The binder covered a mostly helical face of its target, an RNA polymerase sigma factor 70 region 4 type 2 domain-containing protein, where hydrophobic side chains lay among charged ones.

Target sequence: MDNCRLQARDWLSRSTRKEFEAIIQEAKLTPRQMEIIELKFIHDLKNYQIAMRIDTSVQTVERDLRQAYNSVKRVLKAVT

The binder was a nanobody (VHH) of 120 residues, starting from this sequence: EVQLVESGGGVVQPGGSLRLSCAASGFSIIFGSLYWYRQAAGIERELIARITTSGETKYVDSVKGRFTISRDNSENTMYLQMNSLRAEDTGLYYCAKEEYFRSQPPTLIWGQGTLVTVSS

In silico complex, binder last:
């Protein structure tokens, strides 16, 4: 995970509910990415728990998270 | 002030259609499951439709093929399209939203209801 993805993950973990929802809405994530972001940051599940919940591999969850973090990073740079 | 407000109820003949709306204020619907319930006189409120954050839907058998739940996050509103209405669909229709964020226990936010009457 590179520094840009770490920054997005940390921001998502520390944001208020309103900040979180506003940024995610602007990131225009896919429905699958939306579900994974919800499970990780709202329901506080670990990646293996997410993989079990949506019937996929941990590697797939990690790839989808990387894509989501890149989208969030683009939005965060645009608003700061 | 967190509110869900239903609208679109009314009187309609059998075979007719109605579209119910559930508008949220004071919070966003972008995350969390959204629900429609209905309650006929003298009966317990029953869940009839659900839509998840990802858009997955489920319906009770009695409304499958006739009702469609949908969400519009940009309008902060959920909908129930009701087609081929029957007398047994008469009742008070409630929307509800699952409210959950991190360490807080999950709860439901309820609307006040909109009345649907199907009669000839």
């Amino acid at each position: 995970m590179d520094n840009c993805r770490l920054q997005a993950r940390d921001w998502l973990s520390r944001s208020t509910r309103k900040e979180f929802e506003a940024i995610i809405q602007e990131a225009k994530l896919t429905p699958r990415q939306m579900e994974i972001i919800e499970l990780k940051f709202i329901h506080d599940l670990k990646n293996y728990q997410i993989a079990m919940r949506i019937d996929t591999s941990v590697q797939t969850v990690e790839r989808d998270l990387r894509q989501a973090y890149n989208s969030v990073k683009r939005v965060l740079k645009a608003v700061t | 002030e967190v509110q869900l407000v239903e609208s679109g109820g009314g009187v309609v003949q059998p075979g007719g259609s109605l579209r119910l709306s559930c508008a949220a204020s004071g919070f966003s619907i972008i995350f969390g499951s959204l629900y429609w319930y209905r309650q006929a006189a003298g009966i317990e409120r029953e869940l009839i439709a659900r839509i998840t954050t990802s858009g997955e839907t489920k319906y009770v058998d009695s409304v499958k093929g006739r009702f469609t739940i949908s969400r519009d996050n940009s309008e902060n509103t959920m909908y129930l399209q009701m087609n081929s209405l029957r007398a047994e669909d008469t009742g008070l229709y409630y929307c509800a939203k699952e409210e959950y964020f991190r360490s807080q226990p999950p709860t439901l936010i309820w609307g006040q209801g909109t009345l649907v009457t199907v009669s000839s």

All structures and binding effects described here were computed, not measured. Residues are numbered sequentially along each chain rather than by an antibody scheme. Each mutant was made from the current lead, the best nanobody so far, and compared with it.

E56R changed a CDR2 glutamate that had no steady contact with the target. The mutation was expected to leave binding about as it was, and was not kept. The arginine formed a salt bridge with target E35, and binder T52 and S54 gained hydrogen bonds to the same residue, while binder T53 lost its packing against target E38. These contacts did not explain the tie.

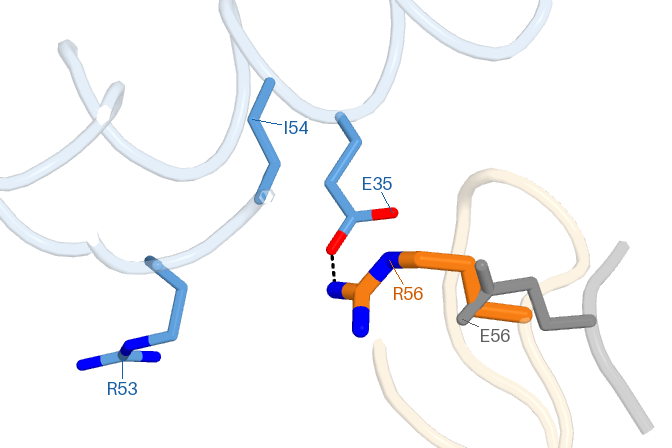
E56R with target E35, R53 and I54, showing the old side chain in gray, the new one in orange and target residues in blue. Here and below, any dashes link polar atoms that lie close in one sampled model; the text counts only contacts that most of the models share.

T53F replaced a CDR2 threonine that lay against target M34 and E38 and hydrogen-bonded to the latter. Against the current lead, the mutant lost on predicted affinity. The phenylalanine could not be placed with confidence, though its bulk and lack of a hydroxyl were plausible causes.

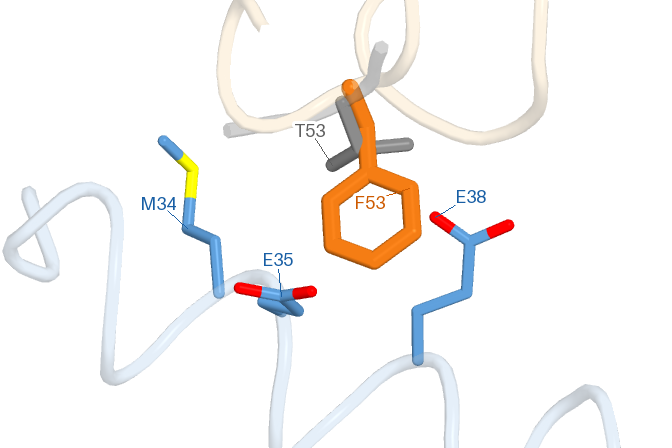
T53F with target M34, E35 and E38.

S54G removed a CDR2 side chain that rested against target E35. The mutant's computed binding was judged far better, and it became the current lead. The glycine backbone hydrogen-bonded to target E35, while binder I30 lost contact with target Q25. Glycine's small size and conformational freedom probably let the loop settle closer to the helix.

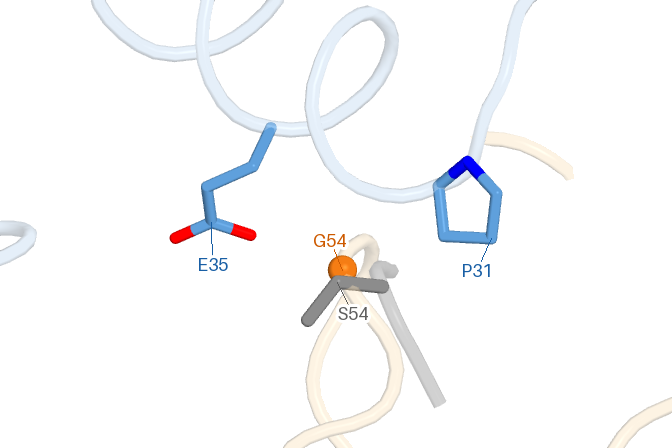
S54G with target P31 and E35.

E99Y replaced the CDR3 glutamate that formed a salt bridge with target R17. Applied to the current lead, it strongly disfavored modelled binding. The tyrosine still lay against that arginine but could not pair with its charge, which was the likely cost. Binder G54 also lost its hydrogen bond, and new contacts with target E21 and Q25 did not compensate.

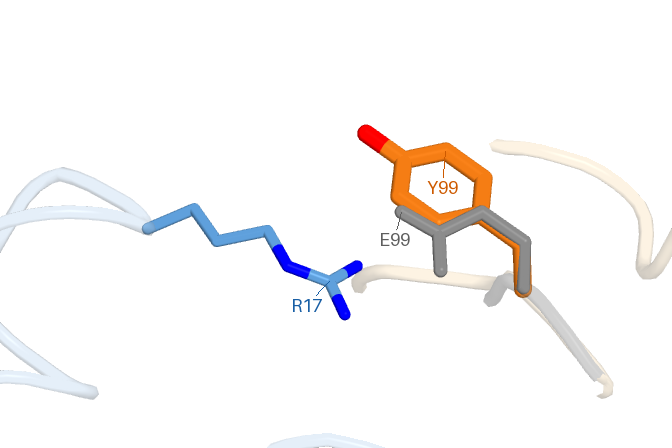
E99Y with target R17.

Y100K changed a CDR3 tyrosine that touched target I42 and H43. In sum, the prediction was a neutral change, and the tyrosine stayed. The lysine touched only H43 of that pair, suggesting that the aromatic ring contributed little.

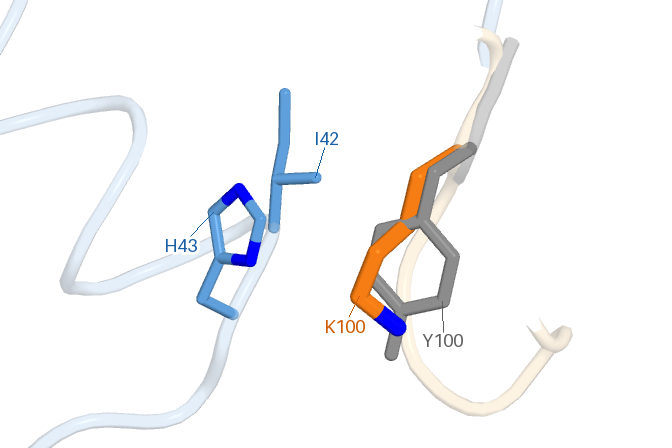
Y100K with target I42 and H43.

E99D shortened the acidic CDR3 side chain paired with target R17. It was expected to improve binding and was carried forward. The salt bridge persisted, binder I30 regained contact with target Q25, and binder G54 lost its hydrogen bond to target E35. The shorter, less flexible aspartate may have held the charge pair more favorably, although the contacts did not establish this.

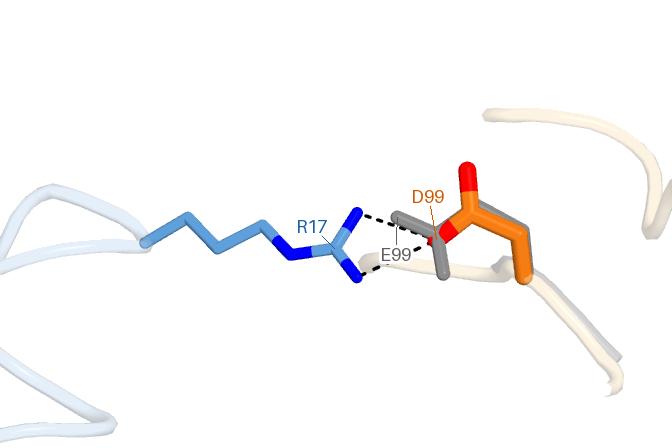
E99D with target R17.

G55L added a side chain at a CDR2 position that had no lasting target contact. The mutant won on predicted affinity and became the current lead. The leucine rested on target P31, probably extending the buried nonpolar surface by covering the proline ring.

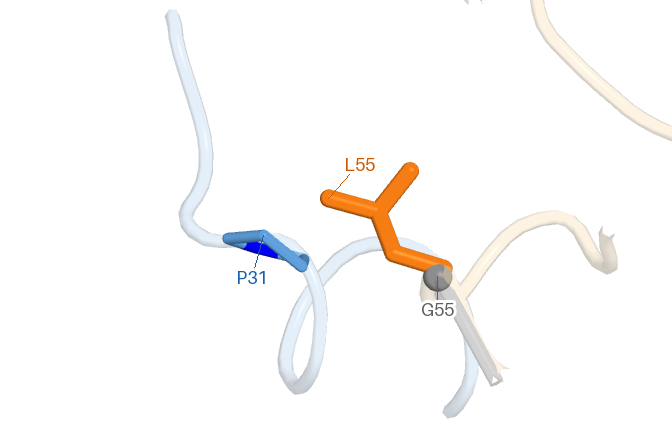
G55L with target P31.

F101Q replaced a CDR3 ring nestled against target R17, F20 and I42. Compared with the current lead, its computed binding was judged worse. The glutamine only grazed target I42, and neighboring binder Y100 traded its contact with target H43 for target R17. A smaller, polar side chain apparently could not cover this largely hydrophobic patch.

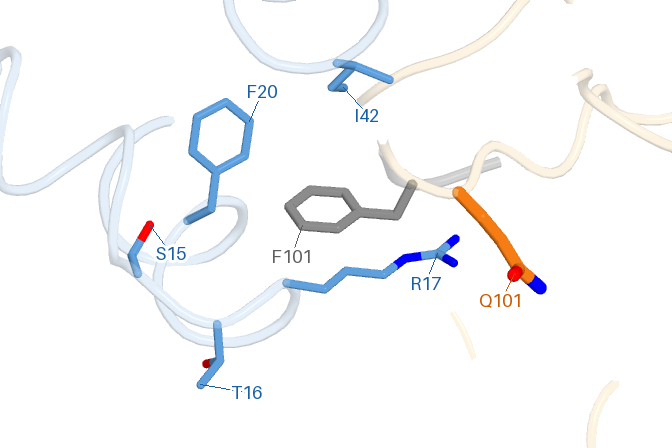
F101Q with target S15, T16, R17, F20 and I42.

S28K lengthened a CDR1 serine that just brushed target E21. In the model, it disfavored binding. The lysine lay along that glutamate and hydrogen-bonded to target Q25. These seemingly helpful contacts left the loss unexplained.

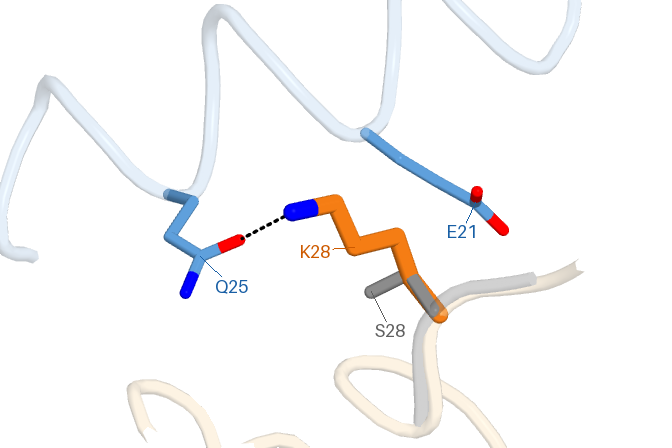
S28K with target E21 and Q25.

S28G removed the side chain of the same serine, at the fringe of target E21. The predicted result was a setback. The faint contact remained and offered no explanation, though glycine may have made CDR1 more flexible.

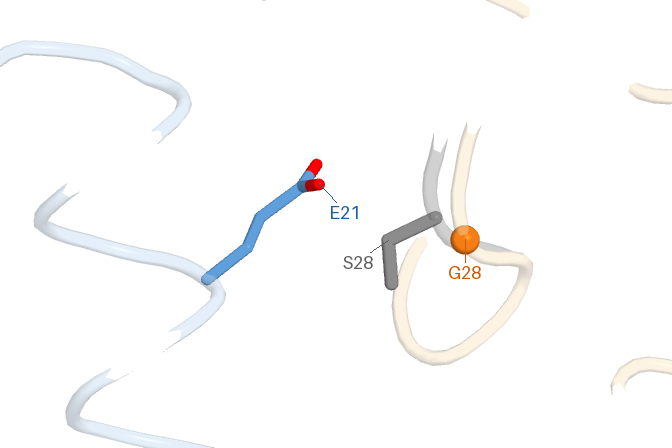
S28G with target E21.

E56R was tried again, now alongside S54G, G55L and E99D, with the glutamate still lacking a steady target partner. It was expected to improve binding, and the mutant became the current lead. The arginine formed a salt bridge with target E35 and also leaned on target I54. Binder T52 and T53 gained contacts with target E35, while some packing against target I37 and E38 was lost. Since the same mutation had been neutral earlier, its value appeared to depend on context, perhaps because the altered CDR2 positioned it differently.

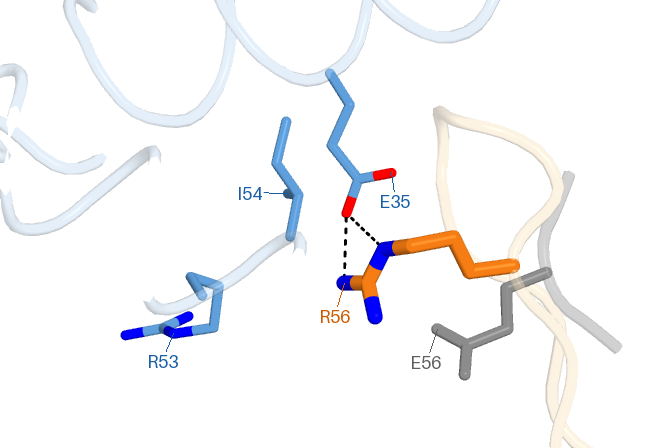
E56R with target E35, R53 and I54.

T53A trimmed the threonine, which now touched target M34 and E35 and hydrogen-bonded to target E38. Against the current lead, the mutant lost on computed affinity. The alanine made only glancing contact with target P31, M34 and E38, so the loss of both packing and the hydrogen bond was the likely cause.

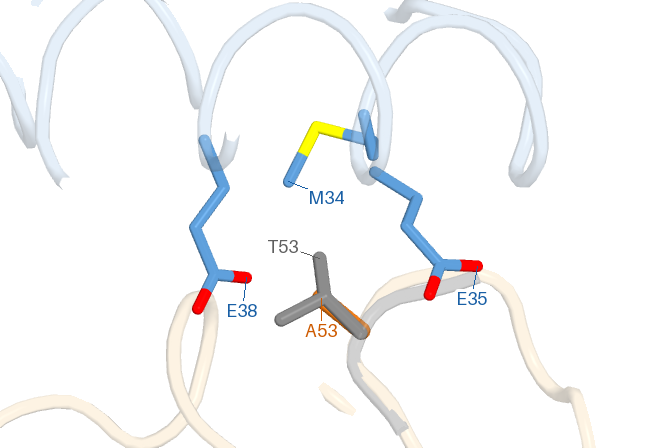
T53A with target M34, E35 and E38.

T53D put a carboxylate in place of that threonine, amid target M34, E35 and E38. Its modelled binding was judged far worse. The aspartate pressed close to both glutamates, and binder G54 lost a backbone hydrogen bond to target E35 that was present again in the current lead. Repulsion between like charges probably explained the size of the drop.

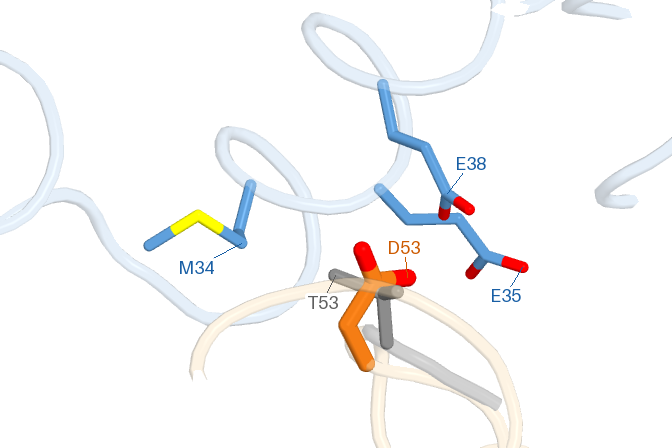
T53D with target M34, E35 and E38.

S28T added a methyl group to the CDR1 serine, then lightly touching target E21 and Q25. It was predicted to be binding-neutral and was not kept. The threonine sat more firmly against target E21, while binder F31 exchanged that residue for target I37. Taken with the lysine and glycine mutants, this suggested that a small hydroxyl side chain suited the position.

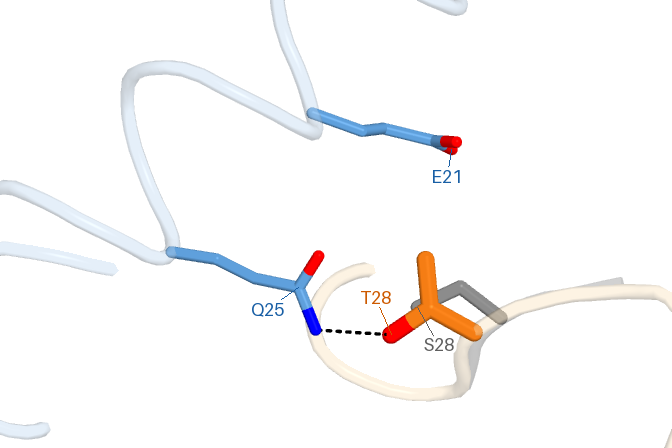
S28T with target E21 and Q25.

G54V placed a branched side chain on the CDR2 glycine whose backbone hydrogen-bonded to target E35. The prediction amounted to a large setback. The valine touched target P31 and E35, but the hydrogen bond disappeared, as did the one from binder T52. With serine also much poorer than glycine, a side chain here seemed to obstruct the loop's preferred fit.

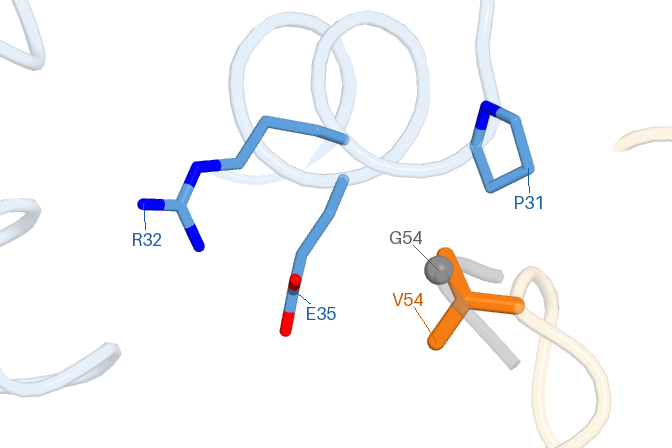
G54V with target P31, R32 and E35.

T53N substituted an amide for the threonine that contacted target M34 and E35 and hydrogen-bonded to target E38. It was expected to weaken binding. The asparagine kept that bond and added another to the backbone of target M34, but binder G54 lost its bond to target E35. As every replacement tried here fared worse, threonine's compact shape probably mattered along with its hydroxyl.

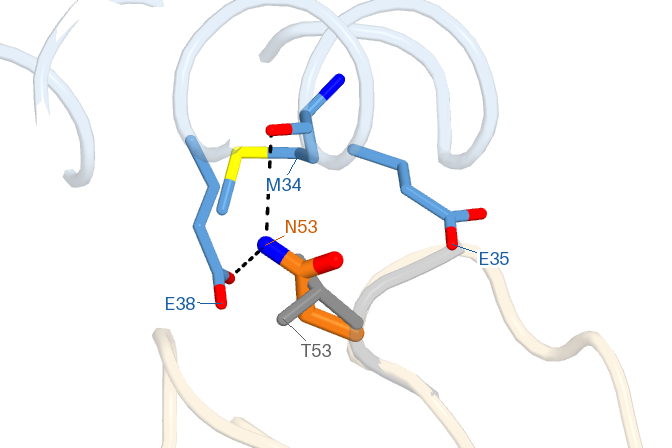
T53N with target M34, E35 and E38.

F31L changed a CDR1 ring surrounded by target F20, E21, I24, M34, E38 and I42. The mutant tied with the current lead on predicted affinity and was not adopted. The leucine retained only the contact with target F20, so the contacts did not account for the tie. A smaller hydrophobic group may have been enough.

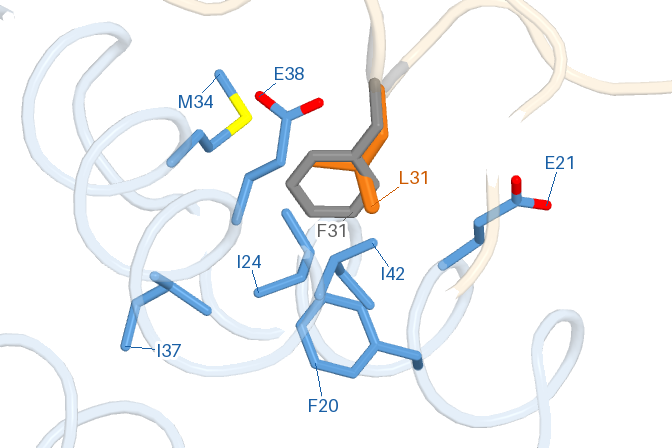
F31L with target F20, E21, I24, M34, I37, E38 and I42.

F101W enlarged the CDR3 ring lying against target T16, R17, F20 and I42. Its computed binding was judged about equivalent, and phenylalanine stayed. The tryptophan touched the same residues, suggesting that either aromatic ring could cover the patch that glutamine could not.

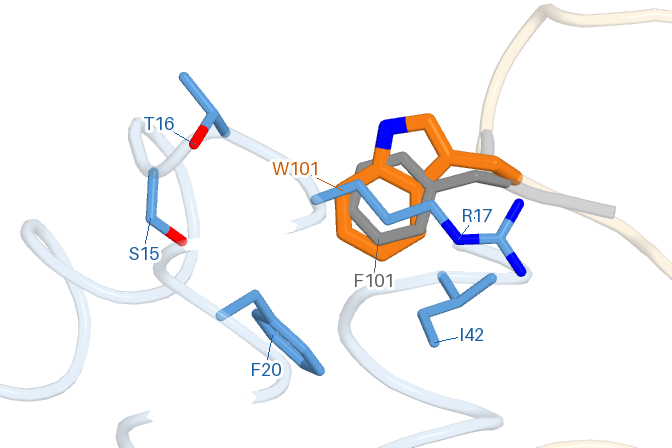
F101W with target S15, T16, R17, F20 and I42.

The best design overall carried S54G, G55L, E56R and E99D. It was predicted to bind far better than the starting nanobody, and its interface was modelled with confidence.

Final sequence: EVQLVESGGGVVQPGGSLRLSCAASGFSIIFGSLYWYRQAAGIERELIARITTGLRTKYVDSVKGRFTISRDNSENTMYLQMNSLRAEDTGLYYCAKEDYFRSQPPTLIWGQGTLVTVSS

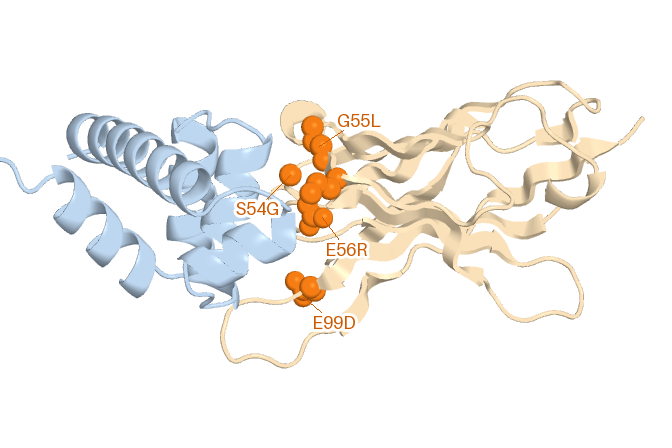
The whole final complex, with the target in pale blue, the binder in pale orange and the side chains that differ from the start as orange spheres.

The predictions favored a CDR2 fitted closely to the acidic patch formed by target E35 and E38. In the binder, that meant threonine at 53 to hydrogen-bond with target E38, glycine at 54 to bring the backbone to target E35, and leucine at 55 to cover target P31. In that setting, arginine at binder position 56 added a useful salt bridge. In CDR3, they favored an acid at 99 facing target R17, preferably aspartate, and an aromatic ring at 101 against target F20 and I42. In CDR1, I30 and F31 covered the nonpolar surface around target I24 and M34, while serine or threonine suited position 28. Leucine was tolerated at binder position 31, as was lysine at 100.

The binder changes most strongly disfavored in the predictions were a negative charge at 53, a bulky side chain at 54 and replacement of the acid at 99 with tyrosine. Other substitutions at 53, glutamine at 101, and lysine or glycine at 28 also lowered predicted affinity, sometimes despite adding contacts.